The target is a DUF2118 domain-containing protein from a Desulfurococcaceae archaeon, possibly just one domain of it.

Target sequence: MNLSPEKERKGFLDPPTSYSQPKCYTKTKDVVKSVQCYELVNVLLSQQRPDISVCDEVTGRCVEVSSSDELVISEISGNEVFISVKEGDRVKRGDRLGYIITGKGEVRGLRSDVEGFVVLVYEVPTSRPSKVLVFIKKGGGGSE

Starting minibinder: DFEDIVEFLLDLLMQIAGGPDSEEAQAFVERVSNGGEDEERPREVLRALARELRRLVARRDASSRRGRRIVRAAKRIFRRFGIDVDL

Structure prediction before any mutation:
Amino acid sequence: MNLSPEKERKGFLDPPTSYSQPKCYTKTKDVVKSVQCYELVNVLLSQQRPDISVCDEVTGRCVEVSSSDELVISEISGNEVFISVKEGDRVKRGDRLGYIITGKGEVRGLRSDVEGFVVLVYEVPTSRPSKVLVFIKKGGGGSE
Amino acid sequence: DFEDIVEFLLDLLMQIAGGPDSEEAQAFVERVSNGGEDEERPREVLRALARELRRLVARRDASSRRGRRIVRAAKRIFRRFGIDVDL
Repeated sequence: MNLSPEKERKGFLDPPTSYSQPKCYTKTKDVVKSVQCYELVNVLLSQQRPDISVCDEVTGRCVEVSSSDELVISEISGNEVFISVKEGDRVKRGDRLGYIITGKGEVRGLRSDVEGFVVLVYEVPTSRPSKVLVFIKKGGGGSE
Repeated sequence: DFEDIVEFLLDLLMQIAGGPDSEEAQAFVERVSNGGEDEERPREVLRALARELRRLVARRDASSRRGRRIVRAAKRIFRRFGIDVDL
């Protein structure tokens, strides 16, 4: 049980250890069902979504999202997209979400318009230009 | 924007160095800050960042897909300012 290497590997560098993905769940009354996190994209966009949970296996921290929670979706698109946040992170208005880097070396930083918790960071497969969706649950959500 | 460039490169260097609390990260932040405090020019800031990036990457395996993406992005940024980083 060693937490240090994974802490050093967050962000832009390649990890020398195994990749750790969040654990994703849908919840309906008495049933908690494990799902692939990419499946939550459509769930989070639906009108009558079930409750969901997204847990960071490394920290053990989970973000719970109910049907009454308000979500904000940030779409970040460009030649190269680097995201600075991960599922479970708390963000405040103005916090850095990531960067877009153009083929000519221009850098545009992107900041959160809201305070809340990052629910899901989803890189759209095969998108050209690169596109990432950052789902944020607004508010304090039962944590400070 | 130049502020976004510096912020991105600093975030990258911090991660390579082992996080913002590491001794290595704190040392290079001081070197960059001292070099540009009173009479610093944007190009000199970028040269300092390029030197730090080269030093840190030499100690890392950047041959993976993500490593190559990062190095390519950084080179693109520096090339925009006439700085060739040999990585």

All structures and binding changes here are computational predictions, not experimental observations.

F8->L/R80->N makes the binder bind worse than the starting baseline, by prediction. Binder F8, on helix 1, lies against target F82, Y99 and I101; leucine trades F82 for V107, and the pose shifts. On helix 4, binder R80 lies along target G105 and E106 and hydrogen-bonds to the G105 backbone, whereas asparagine only rests on G105. Either mutation could be responsible.

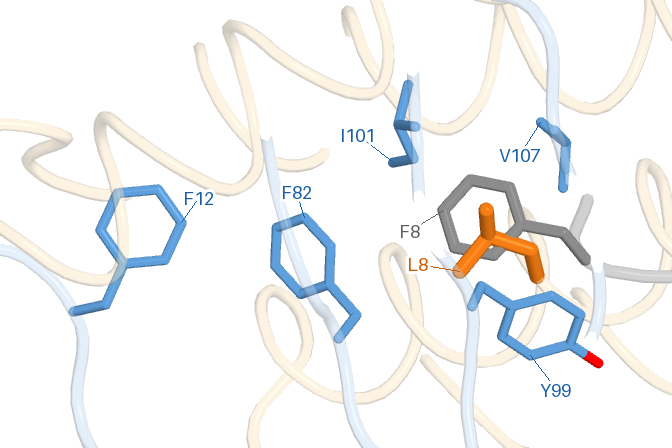
F8->L near target F82, Y99, I101 and V107, with the old side chain gray, the new one orange and target residues blue. These views use one predicted model apiece and draw its polar contacts as dashes; only those that persist from model to model count as bonds in the text.

With R80->S alone, the predicted grip on the target loosens. Serine only grazes target K104 and G105, giving up the backbone hydrogen bond and the contact with E106. It is probably too short to reach along this stretch.

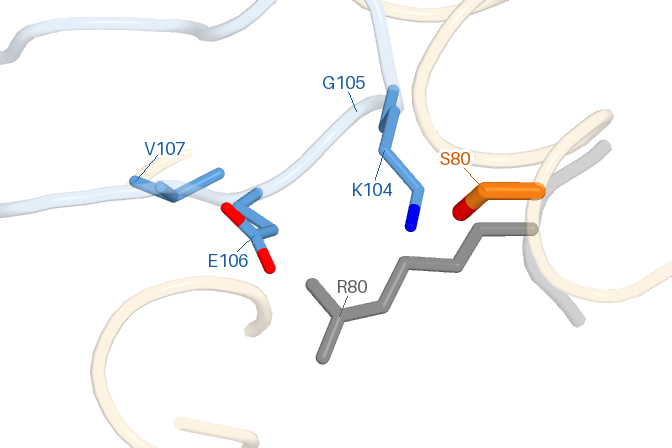
R80->S beside target K104, G105, E106 and V107.

What I5->Q/R80->Q does is sharply reduce predicted binding. In the baseline, binder I5 on helix 1 sits against target V107. The variant puts a flexible polar side chain at that hydrophobic contact and also removes the charge at binder position 80. It cannot be placed reliably on the target, so there are no new contacts to interpret.

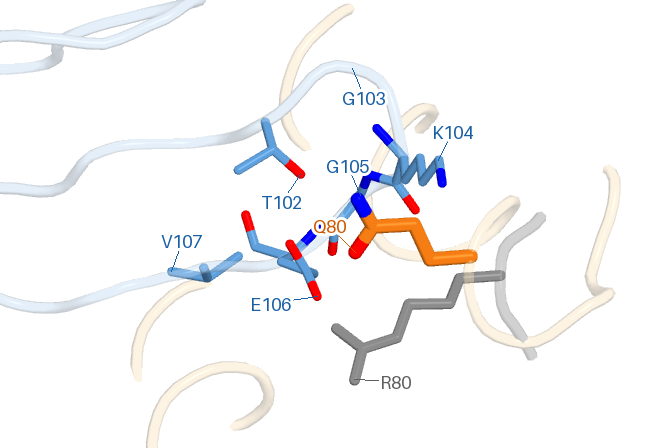
R80->Q near target G103 through V107, with the variant laid onto the earlier design's pose.

Q15->I/R76->H is a large computed step back from the baseline. Binder Q15, on helix 1, touches target F12, while isoleucine merely brushes L13. Binder R76, on helix 4, hydrogen-bonds to the backbone of target G103 and lies against G103 and G105; histidine keeps only G105. The binder's N-terminal backbone bond to target V107 goes too. Lost reach at position 76 is a plausible cause, but it is not tested alone.

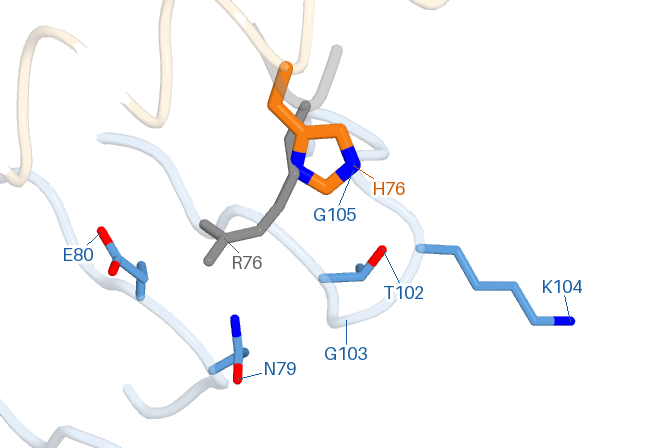
R76->H near target E80, T102, G103 and G105.

I5->F is predicted to make the binder bind much worse, and no dependable pose emerges. Phenylalanine is hydrophobic like isoleucine, so I suspect shape: the space against target V107 may not accommodate a ring.

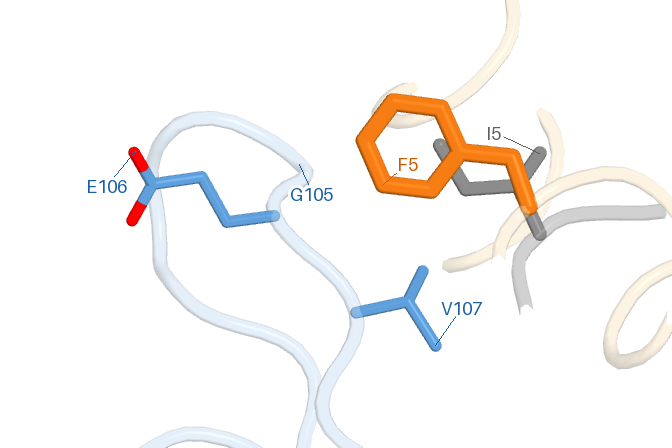
I5->F beside target G105, E106 and V107.

The modelled grip of the R80->L variant loosens greatly, and its position on the target becomes uncertain. Leucine offers neither a hydrogen bond to the backbone around target G105 nor a charge to complement E106, which may make it a poor match for this polar edge.

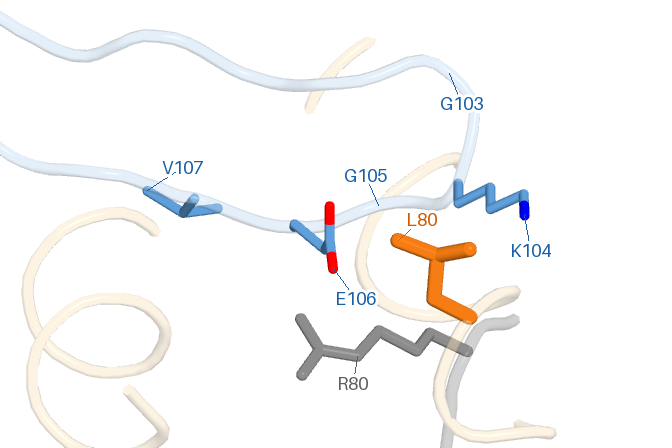
R80->L near target G103 through V107, with the variant laid onto the earlier design's pose.

R65->Q/I70->T leaves predicted binding about where it was. Both sit on helix 4, and binder position 65 has no lasting target contact either way. Threonine at 70 keeps isoleucine's contacts with target L13 and F82 but loses F12. Meanwhile binder R76 gains a salt bridge to target E80 and a hydrogen bond to the T102 backbone, which may offset the lost packing. The baseline stays.

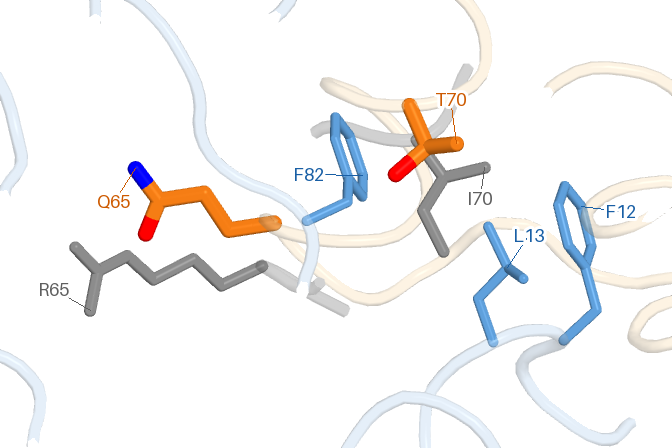
I70->T and R65->Q, with target F12, L13 and F82.

F8->A/D11->E is, by calculation, level with the baseline and is not kept. Alanine touches target Y99 and V107 but no longer F82 or I101. Binder D11, on helix 1, hydrogen-bonds to Y99, whereas glutamate just leans on it. The pose shifts, bringing binder L12 onto target F82 and binder D4 into a salt bridge with target R111. That rearrangement may compensate, so the ring at position 8 is not indispensable in every setting.

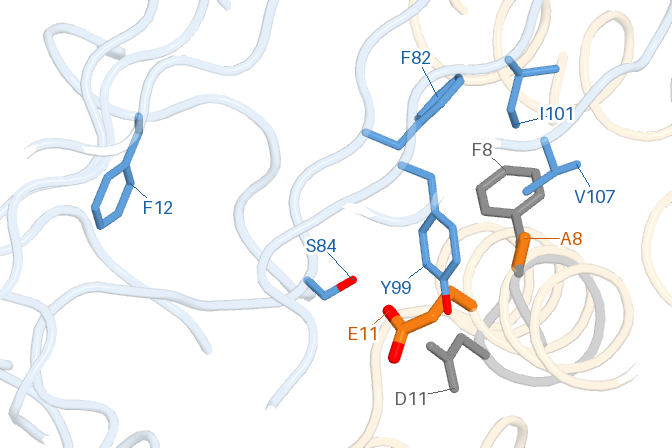
F8->A and D11->E near target F82, Y99, I101 and V107.

I5->T makes the binder bind better in the prediction, and becomes the baseline. Threonine still rests on target V107, and binder F8 now reaches that valine too, although binder R80 loses its hydrogen bond to the target G105 backbone. My reading is that threonine keeps isoleucine's beta-branched shape while its smaller size lets helix 1 settle more snugly.

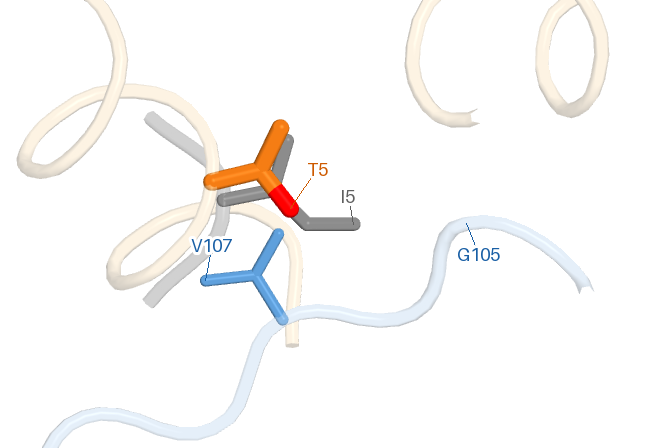
I5->T beside target G105 and V107.

With T5->M/E7->K, the computed grip loosens considerably. Methionine still touches target V107, but the pose shifts and binder F8 loses that contact. Binder E7, on helix 1, forms salt bridges with target R96 and R111, while lysine finds no stable partner. A positive charge facing arginines is the obvious suspect, though the longer methionine may contribute.

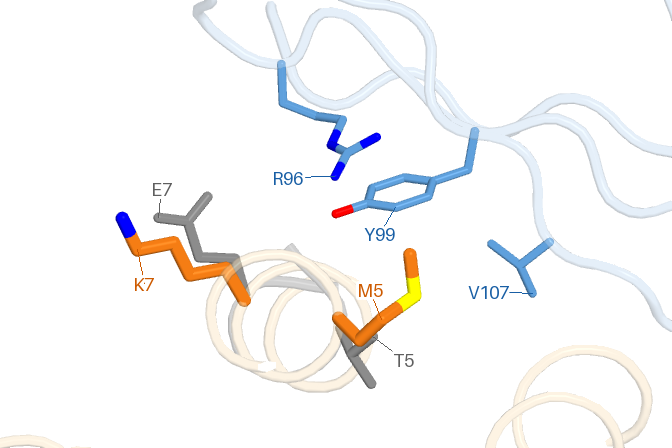
E7->K and T5->M near target R96, Y99 and V107, with the old binder laid onto the new pose.

The effect of F8->Q is a steep fall in predicted binding, with no trustworthy pose. The baseline phenylalanine sits among target F82, Y99, I101 and V107. Burying an amide in that largely hydrophobic patch would probably cost hydrogen bonds to water with little in return.

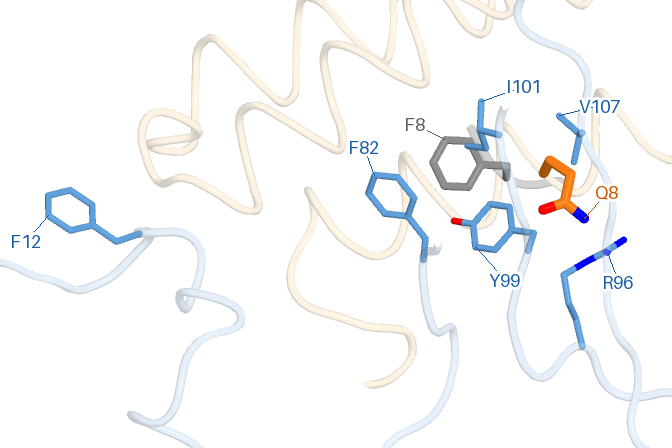
F8->Q among target F82, Y99, I101 and V107.

R72->N/I77->Y is a major predicted regression, and the binder cannot be placed with confidence. Both are on helix 4, where binder R72 only skims target E80 but I77 fits against target I101, G105 and V107. Crowding by tyrosine seems the likelier problem, although the pair does not separate the effects.

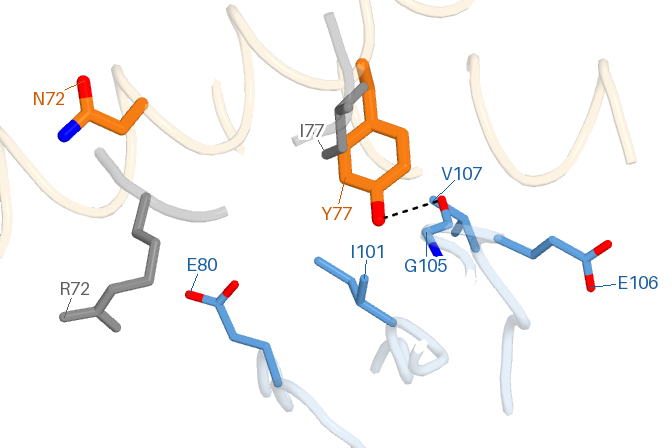
I77->Y and R72->N near target E80, I101, G105 and V107.

F8->Y is expected to make the binder bind far worse. Tyrosine touches the same target F82, Y99, I101 and V107, yet the pose shifts. Binder R69, on helix 4, loses its salt bridge to target E80, its hydrogen bond to the V81 backbone and its contact with F82. Accommodating the hydroxyl may be what disturbs the neighbouring helix.

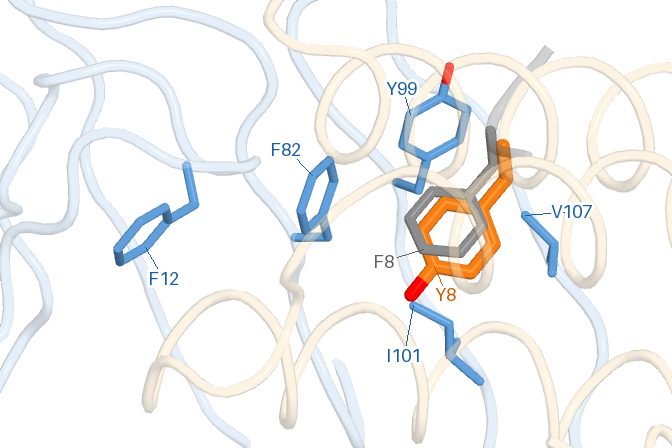
F8->Y among target F82, Y99, I101 and V107.

The predicted grip of D4->Y/R66->V is looser than the baseline's. Binder D4, on helix 1, pairs with target R96, hydrogen-bonds to the G109 backbone and lies along V107 through G109; tyrosine retains only V107. On helix 4, binder R66 bonds to the target F12 backbone, while valine instead touches D14. The pose shifts, and since both mutations give up polar interactions, either could matter.

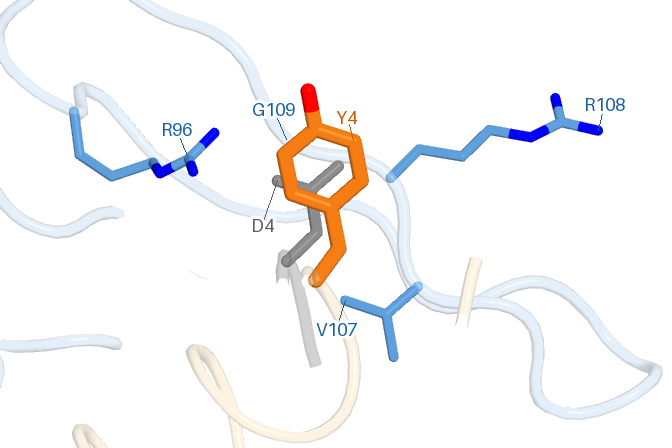
D4->Y near target R96, V107, R108 and G109.

G67->W does essentially nothing to modelled binding and is not kept. Neither glycine nor tryptophan at this helix 4 position holds a contact with the target, so the added bulk apparently finds nothing to grip. Elsewhere, binder R66 picks up target P15 and binder F8 loses target V107.

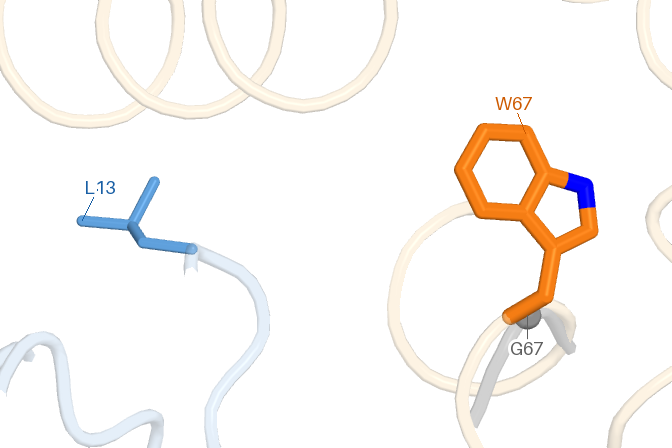
G67->W near target L13.

D1->S/L53->F is a predicted improvement and becomes the baseline. Serine at the binder's N terminus keeps aspartate's backbone-to-backbone hydrogen bond with target V107, and binder position 53, on helix 3, has no sustained target contact before or after. The gains lie elsewhere: binder S64 hydrogen-bonds to target D14, and binder R72 and R80 form salt bridges with target E80 and E106, respectively. The mutated residues' own contacts do not explain this, and neither mutation can be credited alone.

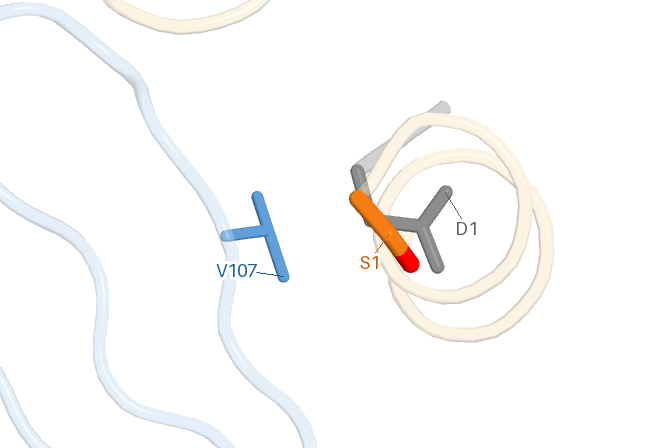
D1->S beside target V107.

Q15->E/R80->H leaves the binder binding much as before, according to the prediction, and is not adopted. Binder Q15 now only grazes target P15, and glutamate makes no steady contact. In a shifted pose, histidine at binder position 80 loses the salt bridge to target E106, but touches K104, G105 and E106 and hydrogen-bonds to the K104 backbone. That bond may stand in for the charge pair.

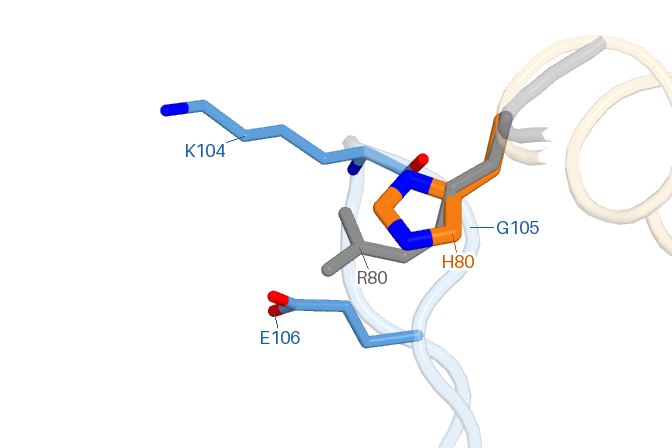
R80->H beside target K104, G105 and E106, with the old binder laid onto the new pose.

With F8->M/G67->L, the expected grip weakens sharply. Methionine reaches the same target F82, Y99, I101 and V107, while leucine loses glycine's faint contact with target L13 and D14. The pose shifts, and the binder's loop residues R60 and S64 let go of target F12 and D14. A flexible methionine may seat the binder less well than the ring. Leucine could also be at fault, though tryptophan was tolerated there in an earlier baseline.

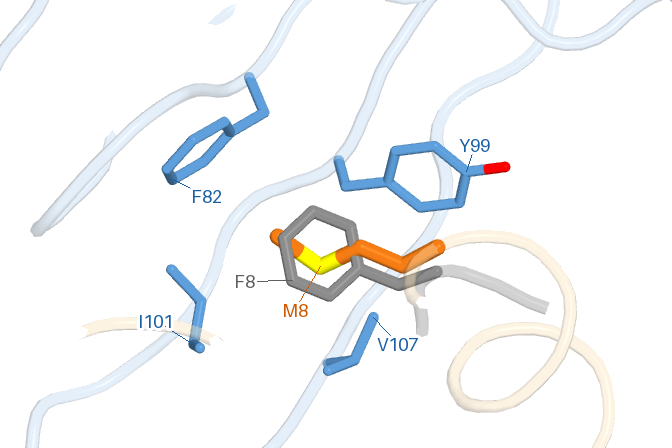
F8->M among target F82, Y99, I101 and V107.

What Q15->E/A25->L does is leave computed binding roughly unchanged, so the baseline stands. Glutamate again gives up only a glancing contact with target P15, and binder position 25, on helix 2, has no persistent target contact as alanine or leucine. Binder L12 gains target F82 while binder A73 loses target I101, apparently an even trade.

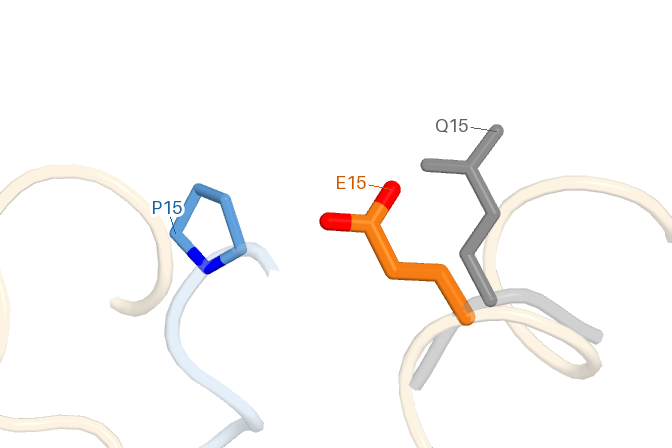
Q15->E near target P15.

The best design overall carries D1->S/I5->T/L53->F. It is predicted to bind far better than the start, and its interface is modelled with confidence.

Final sequence: SFEDTVEFLLDLLMQIAGGPDSEEAQAFVERVSNGGEDEERPREVLRALAREFRRLVARRDASSRRGRRIVRAAKRIFRRFGIDVDL

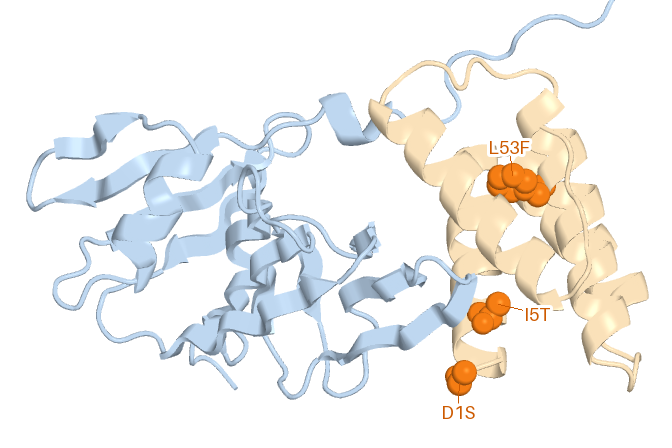
The final complex, with the target pale blue, the binder pale orange and side chains that differ from the start as orange spheres.

The predictions favor a binder that covers the target's hydrophobic patch of F82, Y99, I101 and V107 with closely fitting side chains from helices 1 and 4. At binder position 8 that means phenylalanine: glutamine and tyrosine each do badly alone, and alanine holds level only in a shifted pose alongside D11->E. Position 5 does best with small, branched threonine, and variants with phenylalanine, glutamine or methionine there fare poorly. Binder I70, A73 and I77 complete the packing. Threonine appears acceptable at 70, but tyrosine at 77 is suspect.

Around that patch, the predictions favor complementary charges and hydrogen bonds. Binder D4 and E7 should stay acidic, facing target R96 and R111, and binder D11 bonds to target Y99. On the other side, binder R69 and R72 pair with target E80, and binder R76 reaches target G103. Binder position 80 suits arginine, or perhaps histidine, able to reach and bond along target K104 through E106; serine and leucine should be avoided.

Backbone hydrogen bonds tie binder residue 1 to target V107, and the binder's loop at 59 through 64 to the target's loop around K10 through L13. Added bulk at binder positions 25 and 67, which make no firm target contact, brings no predicted benefit.